The target was a bacterial four-helix bundle protein, or possibly one domain of it, and the binder was a nanobody. The site on the target combined a helical surface with an adjoining loop.

The target sequence was: MFDFEKFEVYKKAKLFFNDITTFLEESKRLNNRISDQLYRAALSIPLNIAEGAGRYSKPDKRNFYTIARGSVFECTAIIDILHDKDMLSQNQKEEYYNKLEELSKMLSGLINSLR

The starting nanobody was: QVKLEESGGGLVQAGGSLRLSCAASGSTFDIFSMGWFRQAPGKEREFVADIVFYDNRTYYADSVKGRFTIYRDNYKNTVYLQMNSLKPEDTAVYYCNAFLLSTLEHYWGQGTQVTVSS

The predicted pose of the binder on its target:
């Protein structure tokens, strides 16, 4: 049951990271520090999902999935900051927020299933 | 397909040492972590140690901390388990394990017997 959920959230996290790398490539005028932060936060999501999936105990799995969800929230905050600086359109912000909200809900489901 | 080959098991006296090796071959590009589990007769398979490939971060079961060390050889795709201060309780079949990103599944070797005599 939950094996399919971890694979699905991992796949969606990788797709989101690919979207972010495309955005960063197309937005070469962005400040390097902010670009690096978004890149790292976005990459952290699939990496921590993979690590959680590979852990054996439920507490270890929960810990890494919680870290992944924290990185979802970090991406959310950075996207908000970029929009405030007119580096993203409102439509882009809404598109990213929808993907991030989906990831957050899926990760919360995984975390809750591991109590 | 990843293929895992363990070696280094055997009989050793309590207080002694052994080094287990696990060589990964085949499709090894997407290995996220490798490690060791063990199973004593009549018991469930239990985690011993593993190492995350991208940053060499290691994890150990409480029962082996300070006695066992896991490390890897990037050149050979080989993971080692140095087992020191061995106890009769460490007697088990030791299984190498790899976790692959492409499947998010664990893959297992055939196992190698470790027997610690008093």
């Amino acid at each position: 049951m939950f094996d399919f959920e971890k694979f699905e959230v991992y796949k969606k996290a990788k797709l989101f990271f690919n979207d972010i790398t495309t955005f960063l490539e197309e937005s070469k005028r962005l400040n390097n520090r902010i670009s690096d932060q978004l890149y790292r936060a976005a990459l952290s999501i699939p990496l921590n999902i993979a690590e959680g999936a590979g852990r054996y105990s439920k507490p270890d799995k929960r810990n890494f999935y919680t870290i992944a969800r924290g990185s979802v929230f970090e991406c959310t905050a950075i996207i908000d900051i970029l929009h405030d600086k007119d580096m993203l359109s409102q439509n882009q912000k809404e598109e990213y927020y929808n993907k991030l909200e989906e990831l957050s809900k899926m990760l919360s489901g995984l975390i809750n299933s591991l109590r | 397909q990843v293929k895992l080959e363990e070696s280094g098991g055997g009989l050793v006296q309590a207080g002694g040492s052994l080094r287990l090796s696990c060589a990964a071959s085949g499709s090894t590009f997407d290995i996220f972590s490798m490690g060791w589990f063990r199973q004593a007769p009549g018991k469930e398979r239990e985690f011993v140690a593993d190492i995350v490939f991208y940053d060499n971060r290691t994890y150990y079961a409480d029962s082996v901390k300070g006695r066992f060390t896991i490390y890897r050889d990037n050149y050979k795709n080989t993971v080692y388990l140095q087992m020191n201060s061995l106890k009769p309780e460490d007697t088990a079949v030791y299984y190498c394990n790899a976790f692959l990103l492409s499947t998010l599944e664990h893959y297992w070797g055939q196992g190698t017997q470790v027997t610690v005599s008093s």

Residues are numbered sequentially along each chain, not by an antibody convention. All structures and effects on binding described here came from computational prediction, and none was measured.

The target's helices contributed Lys6, Phe7, Tyr10, Leu47, Ala50, Glu51, Ala53, Gly54 and Phe64 to the site, and its loop added Arg55 and Tyr56. In the starting model, the binder's CDR2 supplied the charged contacts, with Asp50 paired to target Arg55 and Arg57 to target Glu51, while Tyr59 lay alongside. Phe32 of CDR1 and Phe99 of CDR3 covered the stretch around target Ala50 and Gly54. Further along CDR3, Leu104 reached target Lys6, Phe7 and Tyr10, and His106 hydrogen-bonded to the backbone of target Gly54. Framework Phe37 rested against target Tyr56. Each candidate was made from the best design so far and compared with it.

The first candidate, Asp50Ser in CDR2, was predicted to bind more weakly than the starting design. The aspartate had formed a salt bridge with target Arg55, and without it the nanobody could not be placed with confidence. Serine can accept a hydrogen bond, but it is shorter and uncharged, so it was probably a poor partner for the guanidinium group.

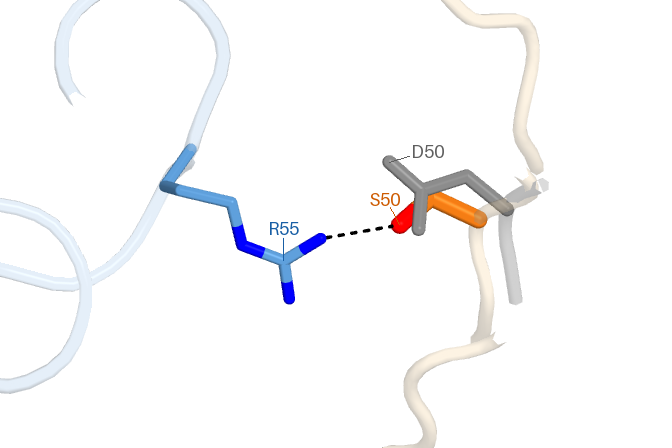
Asp50Ser is shown near target Arg55, with the old side chain in gray, the new one in orange and the target's residues in blue. Dashes in these pictures mark polar contacts in a single prediction; only those that persist from model to model count as bonds in the text.

Tyr54Asp, also in CDR2, was disfavored by the calculation. The tyrosine had only grazed target Leu47, yet the mutant had no reliable binding mode. A carboxylate is costly to desolvate beside a leucine, which may have mattered, although so light a contact did not fully explain the result.

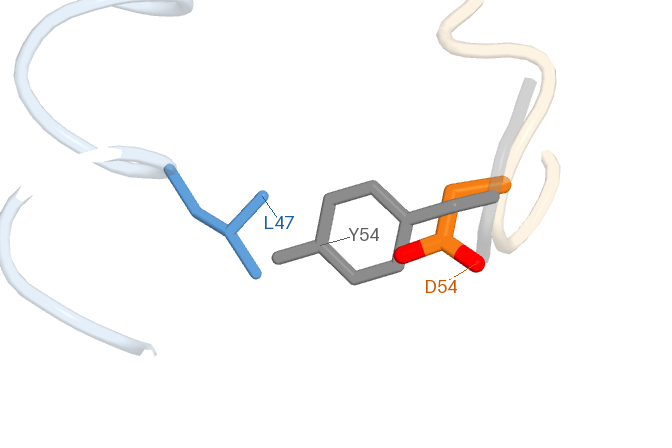
Tyr54Asp is shown with target Leu47.

With Tyr59Leu/Leu101Lys, computed binding went down. Binder Tyr59 had hydrogen-bonded to target Glu51 and leaned against target Arg55 and Phe64, while Leu101 in CDR3 had brushed target Tyr10 and Ala50. The mutant's placement was uncertain. Leucine lacked the tyrosine's hydroxyl and flat ring, and lysine brought a charge to a largely nonpolar spot, so either mutation could have been responsible.

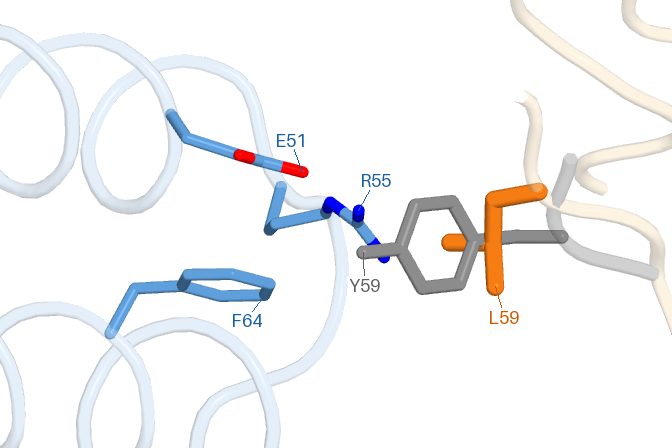
Tyr59Leu is shown with target Glu51, Arg55 and Phe64.

Arg57Tyr/Phe99Ser came out far behind in the prediction. It removed both the charge that had paired with target Glu51 and the CDR3 ring that had covered target Ala53 and Gly54, and no dependable complex emerged. Alanine and glycine leave a shallow surface that a large side chain can lie across and serine can hardly fill. The share of each mutation in the loss remained unknown.

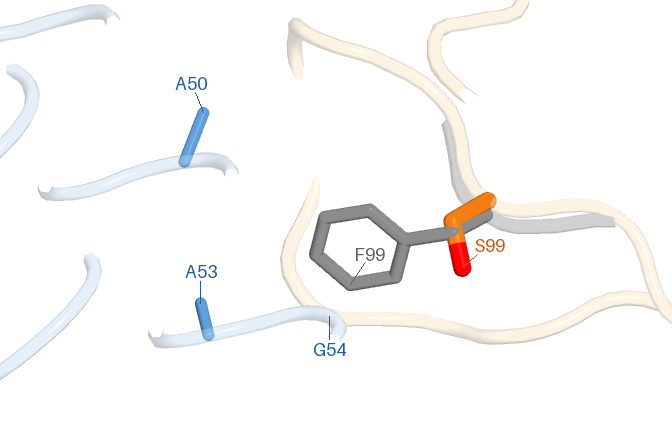
Phe99Ser, laid onto the earlier design's pose, is shown with target Ala50, Ala53 and Gly54.

Phe32Lys in CDR1 was predicted to be strongly deleterious. The phenylalanine had rested on target Ala50 and Glu51, and the lysine variant had no well-defined position on the target. Although lysine could in principle pair with that glutamate, the result suggested that this position needed a broad nonpolar face against the helix more than a complementary charge.

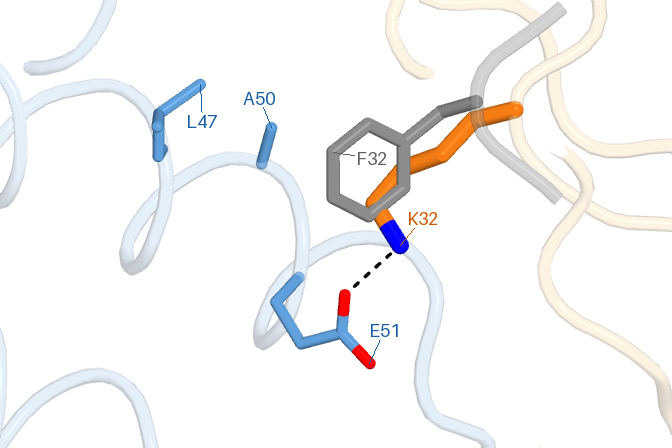
Phe32Lys is shown with target Leu47, Ala50 and Glu51.

For Arg57Tyr/Tyr59Trp, computed binding fell sharply. Both original CDR2 residues had engaged target Glu51, the arginine through a salt bridge and the tyrosine through a hydrogen bond, and the model could not settle on a pose once they were replaced. Tryptophan kept an aromatic surface, but it is wider and holds its donor group elsewhere. Crowding or the simultaneous loss of these polar contacts could have accounted for the drop.

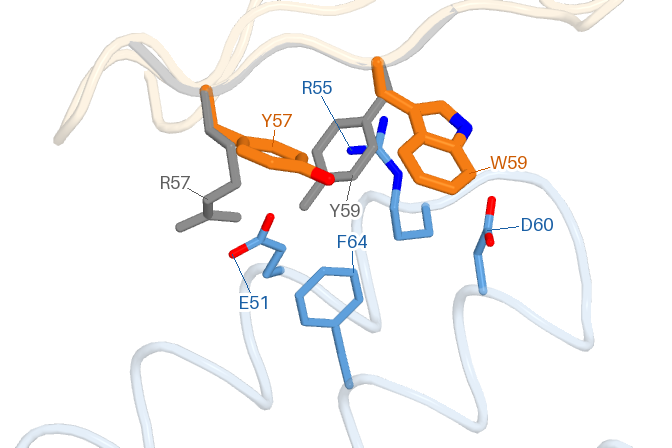
Arg57Tyr/Tyr59Trp, laid onto the earlier design's pose, is shown with target Glu51, Arg55, Asp60 and Phe64.

Thr103Ala in CDR3 was predicted to be neutral and was not kept. Threonine and alanine each made only glancing contact with target Phe7. Elsewhere, binder Leu104 lost its backbone hydrogen bond to target Lys6, while framework Phe47 came to rest against target Tyr56. The threonine side chain itself apparently contributed little.

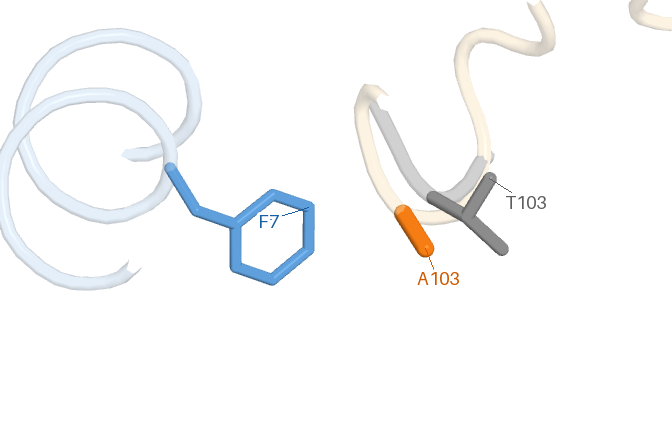
Thr103Ala is shown with target Phe7.

The CDR2 mutation Val52Ala was predicted to weaken binding. Valine had lain just within reach of target Glu51, and the alanine variant gave no trustworthy pose. That marginal contact offered little explanation, though the branched side chain may have supported neighboring residues in the binder's loop.

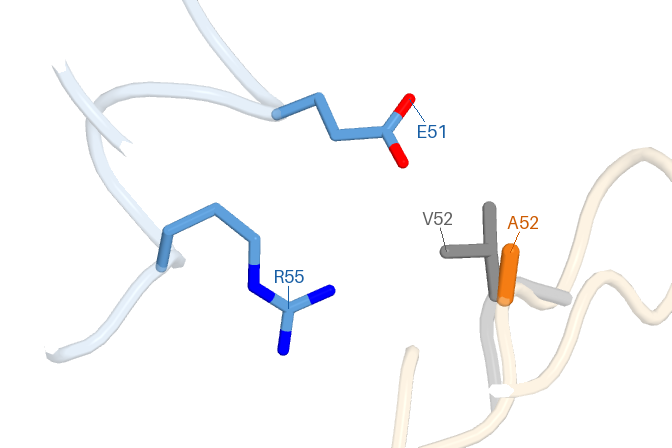
Val52Ala, laid onto the earlier design's pose, is shown with target Glu51 and Arg55.

Phe99Ile came out behind in the prediction. The ring over target Ala53 and Gly54 gave way to a branched aliphatic group, and the binding mode became uncertain. Because this mutation stood alone, it indicated that hydrophobicity was not sufficient at this CDR3 position. A flat ring probably fitted the shallow patch better, consistent with the earlier candidate that carried serine here.

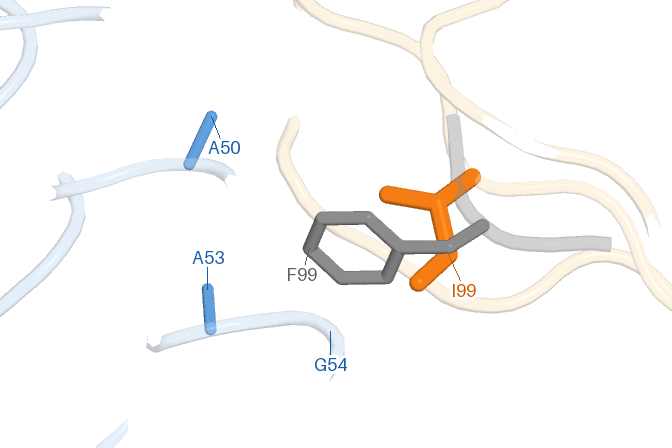
Phe99Ile is shown with target Ala50, Ala53 and Gly54.

Phe29Ser in CDR1 was predicted to be beneficial and replaced the starting sequence as the best design so far. Neither side chain made a persistent contact with the target, but binder Phe47 and His106 both gained contact with target Tyr56. The effect was therefore presumably indirect, perhaps a change in CDR1 shape that altered how the nanobody sat. The new contacts were an incomplete explanation, since the one from Phe47 had also appeared with Thr103Ala without a predicted gain.

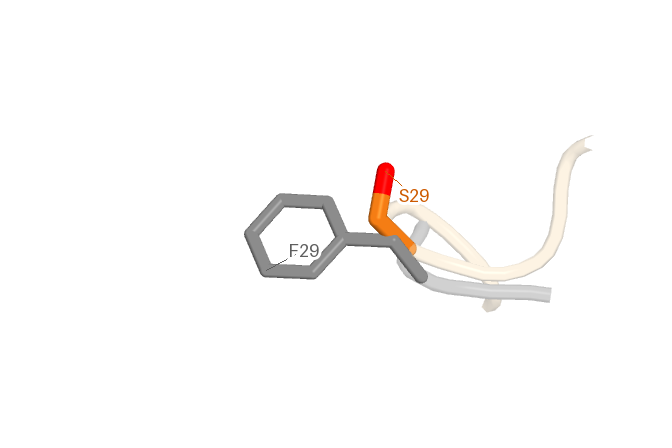
Phe29Ser is shown with no target residue close enough to be drawn.

Asn56Asp, made on this new background, left computed binding about the same and was set aside. This CDR2 position had no steady partner on the target as either an amide or a carboxylate, so the added charge presumably faced solvent.

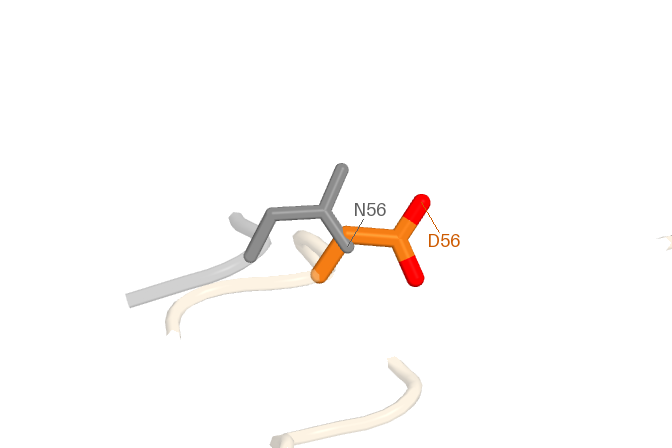
Asn56Asp is shown with no target residue near enough to appear.

Phe53Tyr/Asn56Asp was neither favored nor disfavored by the calculation, and it was not retained. Both CDR2 positions stayed clear of the target before and after mutation, which probably made the extra hydroxyl and charge easy to accommodate. The contact between binder Phe47 and target Tyr56 disappeared at no evident cost.

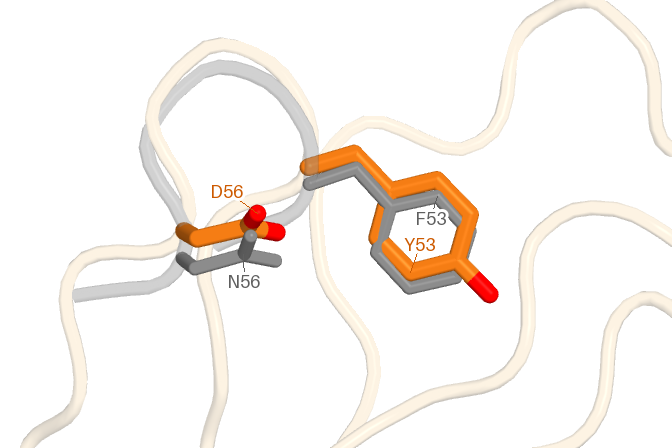
Phe53Tyr/Asn56Asp is shown with no target residue in drawing range.

Tyr54Glu/Tyr59Arg was predicted to bind more weakly than the best design so far. Binder Tyr54 had lain against target Leu47, a contact the glutamate did not keep. Arginine at binder position 59 still touched target Arg55, but it lost the tyrosine's hydrogen bond to target Glu51 and brought like charges together. Binder Arg57 also ended up near target Arg55, and the salt bridge from binder Asp50 was lost. Repulsion was a plausible cause, but it could not be separated from the loss at position 54, where an acidic residue had already been disfavored on its own.

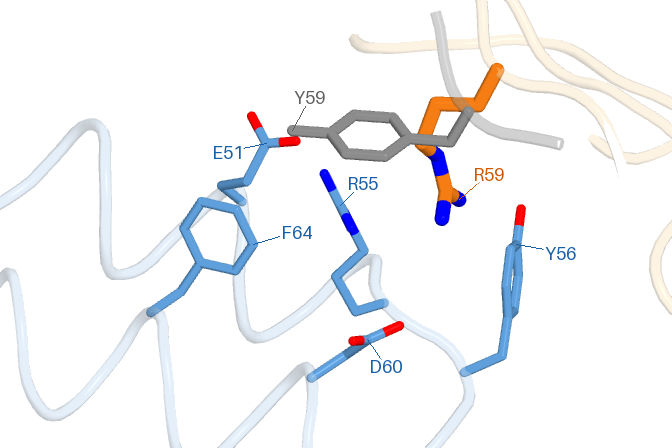
Tyr59Arg is shown with target Glu51, Arg55, Tyr56, Asp60 and Phe64.

With Ser33Ala/Thr103Asp, computed binding went up, and both mutations were carried forward. Position 33 in CDR1 had no lasting contact with the target in either form, and the aspartate in CDR3 skimmed target Phe7 much as the threonine had. These contacts did not explain the gain, and neither mutation could be credited individually.

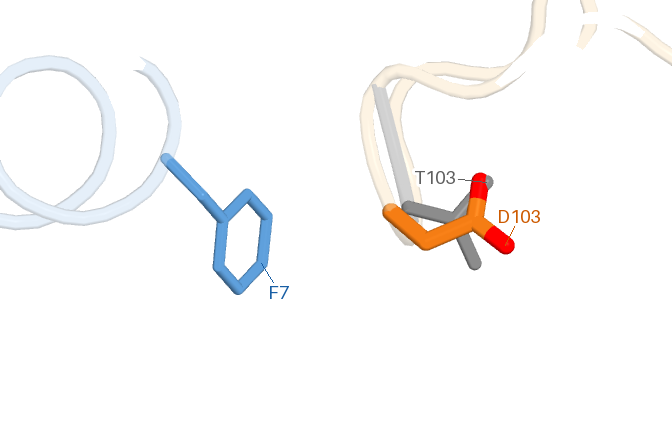
Thr103Asp is shown with target Phe7.

Asp103Val was predicted to be deleterious, so the aspartate stayed. Valine made the same marginal contact with target Phe7, but nearby binder Leu101 lost its contact with target Tyr10. A greasier side chain was thus no advantage here, in keeping with the neutral prediction for alanine. Aspartate may have favored a CDR3 conformation that presented its neighbors well.

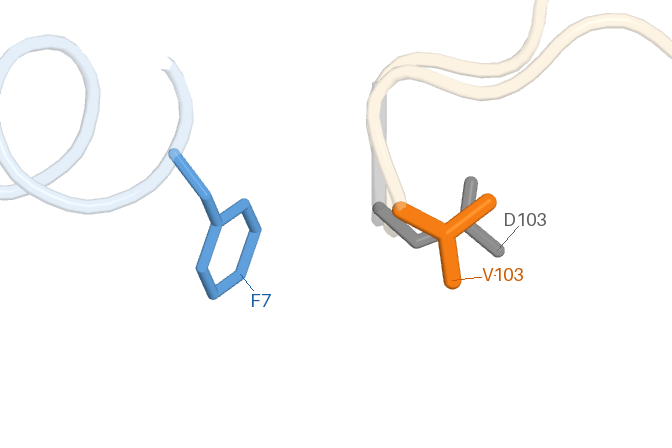
Asp103Val is shown with target Phe7.

Asp30Glu in CDR1 made no appreciable difference to the prediction and was not adopted. It preserved the charge and added a methylene group at a position where neither residue engaged the target.

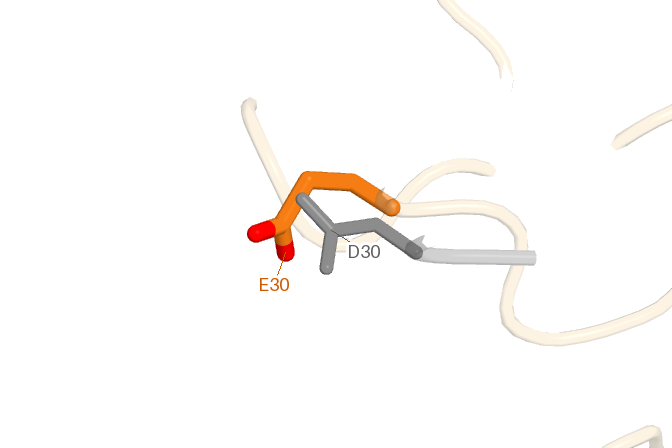
Asp30Glu is shown without target residues, none being close enough to draw.

Asp55Asn in CDR2 was favored by the calculation and joined the mutations already kept. The aspartate had made no steady contact, whereas the asparagine lightly touched target Glu51. Removing a negative charge near that glutamate may have relieved repulsion and allowed a closer approach. Binder Arg57 lost its salt bridge to target Glu51 in the same candidate, so that ion pair appeared dispensable in this setting.

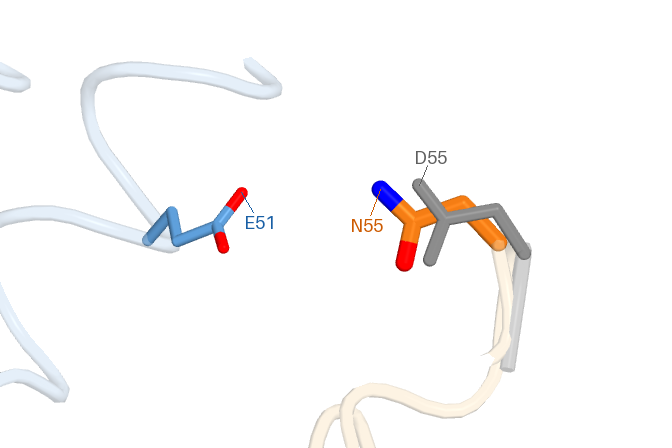
Asp55Asn is shown with target Glu51.

Tyr59Phe/Leu104Gln was predicted to bind far more weakly. Phenylalanine stayed against target Arg55 and Phe64 but had no hydroxyl to offer target Glu51. In CDR3, Leu104 had touched target Lys6, Phe7, Tyr10, Ala50 and Ala53. Glutamine held on to Lys6 and Phe7 only, and a hydrogen bond to the backbone of target Phe7 took the place of the leucine's backbone bond to Lys6. Binder His106 also lost its hydrogen bond to target Gly54, and binder Phe47 left target Tyr56. Both the missing hydroxyl and the reduced nonpolar contact were plausible causes, and this candidate did not distinguish them.

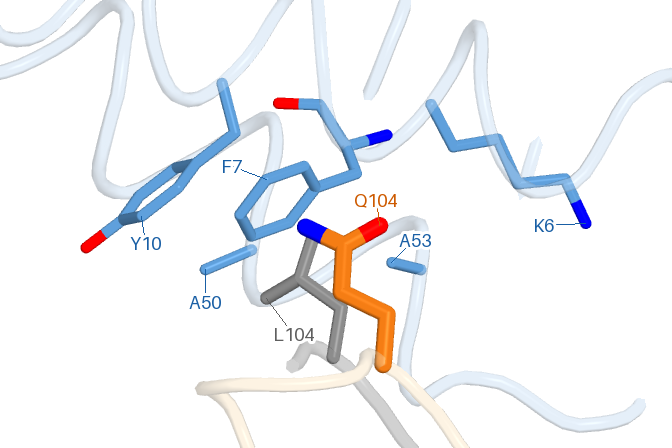
Leu104Gln is shown with target Lys6, Phe7, Tyr10, Ala50 and Ala53.

The best design overall carried Phe29Ser/Ser33Ala/Asp55Asn/Thr103Asp. It came out far ahead of the starting nanobody in the prediction, with a moderately confident interface.

Its sequence was: QVKLEESGGGLVQAGGSLRLSCAASGSTSDIFAMGWFRQAPGKEREFVADIVFYNNRTYYADSVKGRFTIYRDNYKNTVYLQMNSLKPEDTAVYYCNAFLLSDLEHYWGQGTQVTVSS

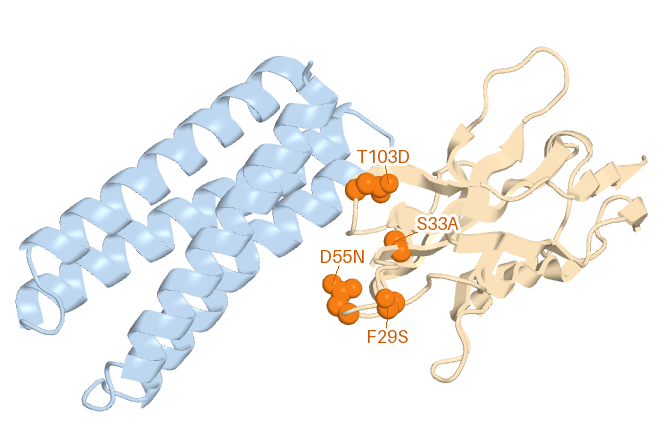
The final complex is shown with the target in pale blue, the binder in pale orange and the side chains that differ from the start as orange spheres.

Taken together, the predictions favored a binder that covered the target's shallow helical surface with aromatic rings, Phe32 over target Ala50 and Glu51 and Phe99 over target Ala53 and Gly54. They favored an acidic Asp50 opposite target Arg55, Tyr54 beside target Leu47, and valine over alanine at binder position 52. Binder Tyr59 combined a hydrogen bond to target Glu51 with ring contacts to Arg55 and Phe64, while Leu101 and Leu104 supplied nonpolar contact around target Tyr10. Every candidate that replaced one of these last three fell behind, though always with a second mutation present. The final model also placed binder His106 against the backbone of target Gly54, and framework Phe37, Phe47 and the backbone of Arg45 around target Tyr56.

The calculations argued against trading the central rings for small, branched or charged side chains, placing an acid beside target Leu47 and, less certainly, adding positive charge beside target Arg55. The predicted gains came from the binder's periphery, with serine at 29, a neutral amide at 55 near target Glu51, and alanine at 33 together with aspartate at 103, while the side chains at the center of the interface stayed unchanged.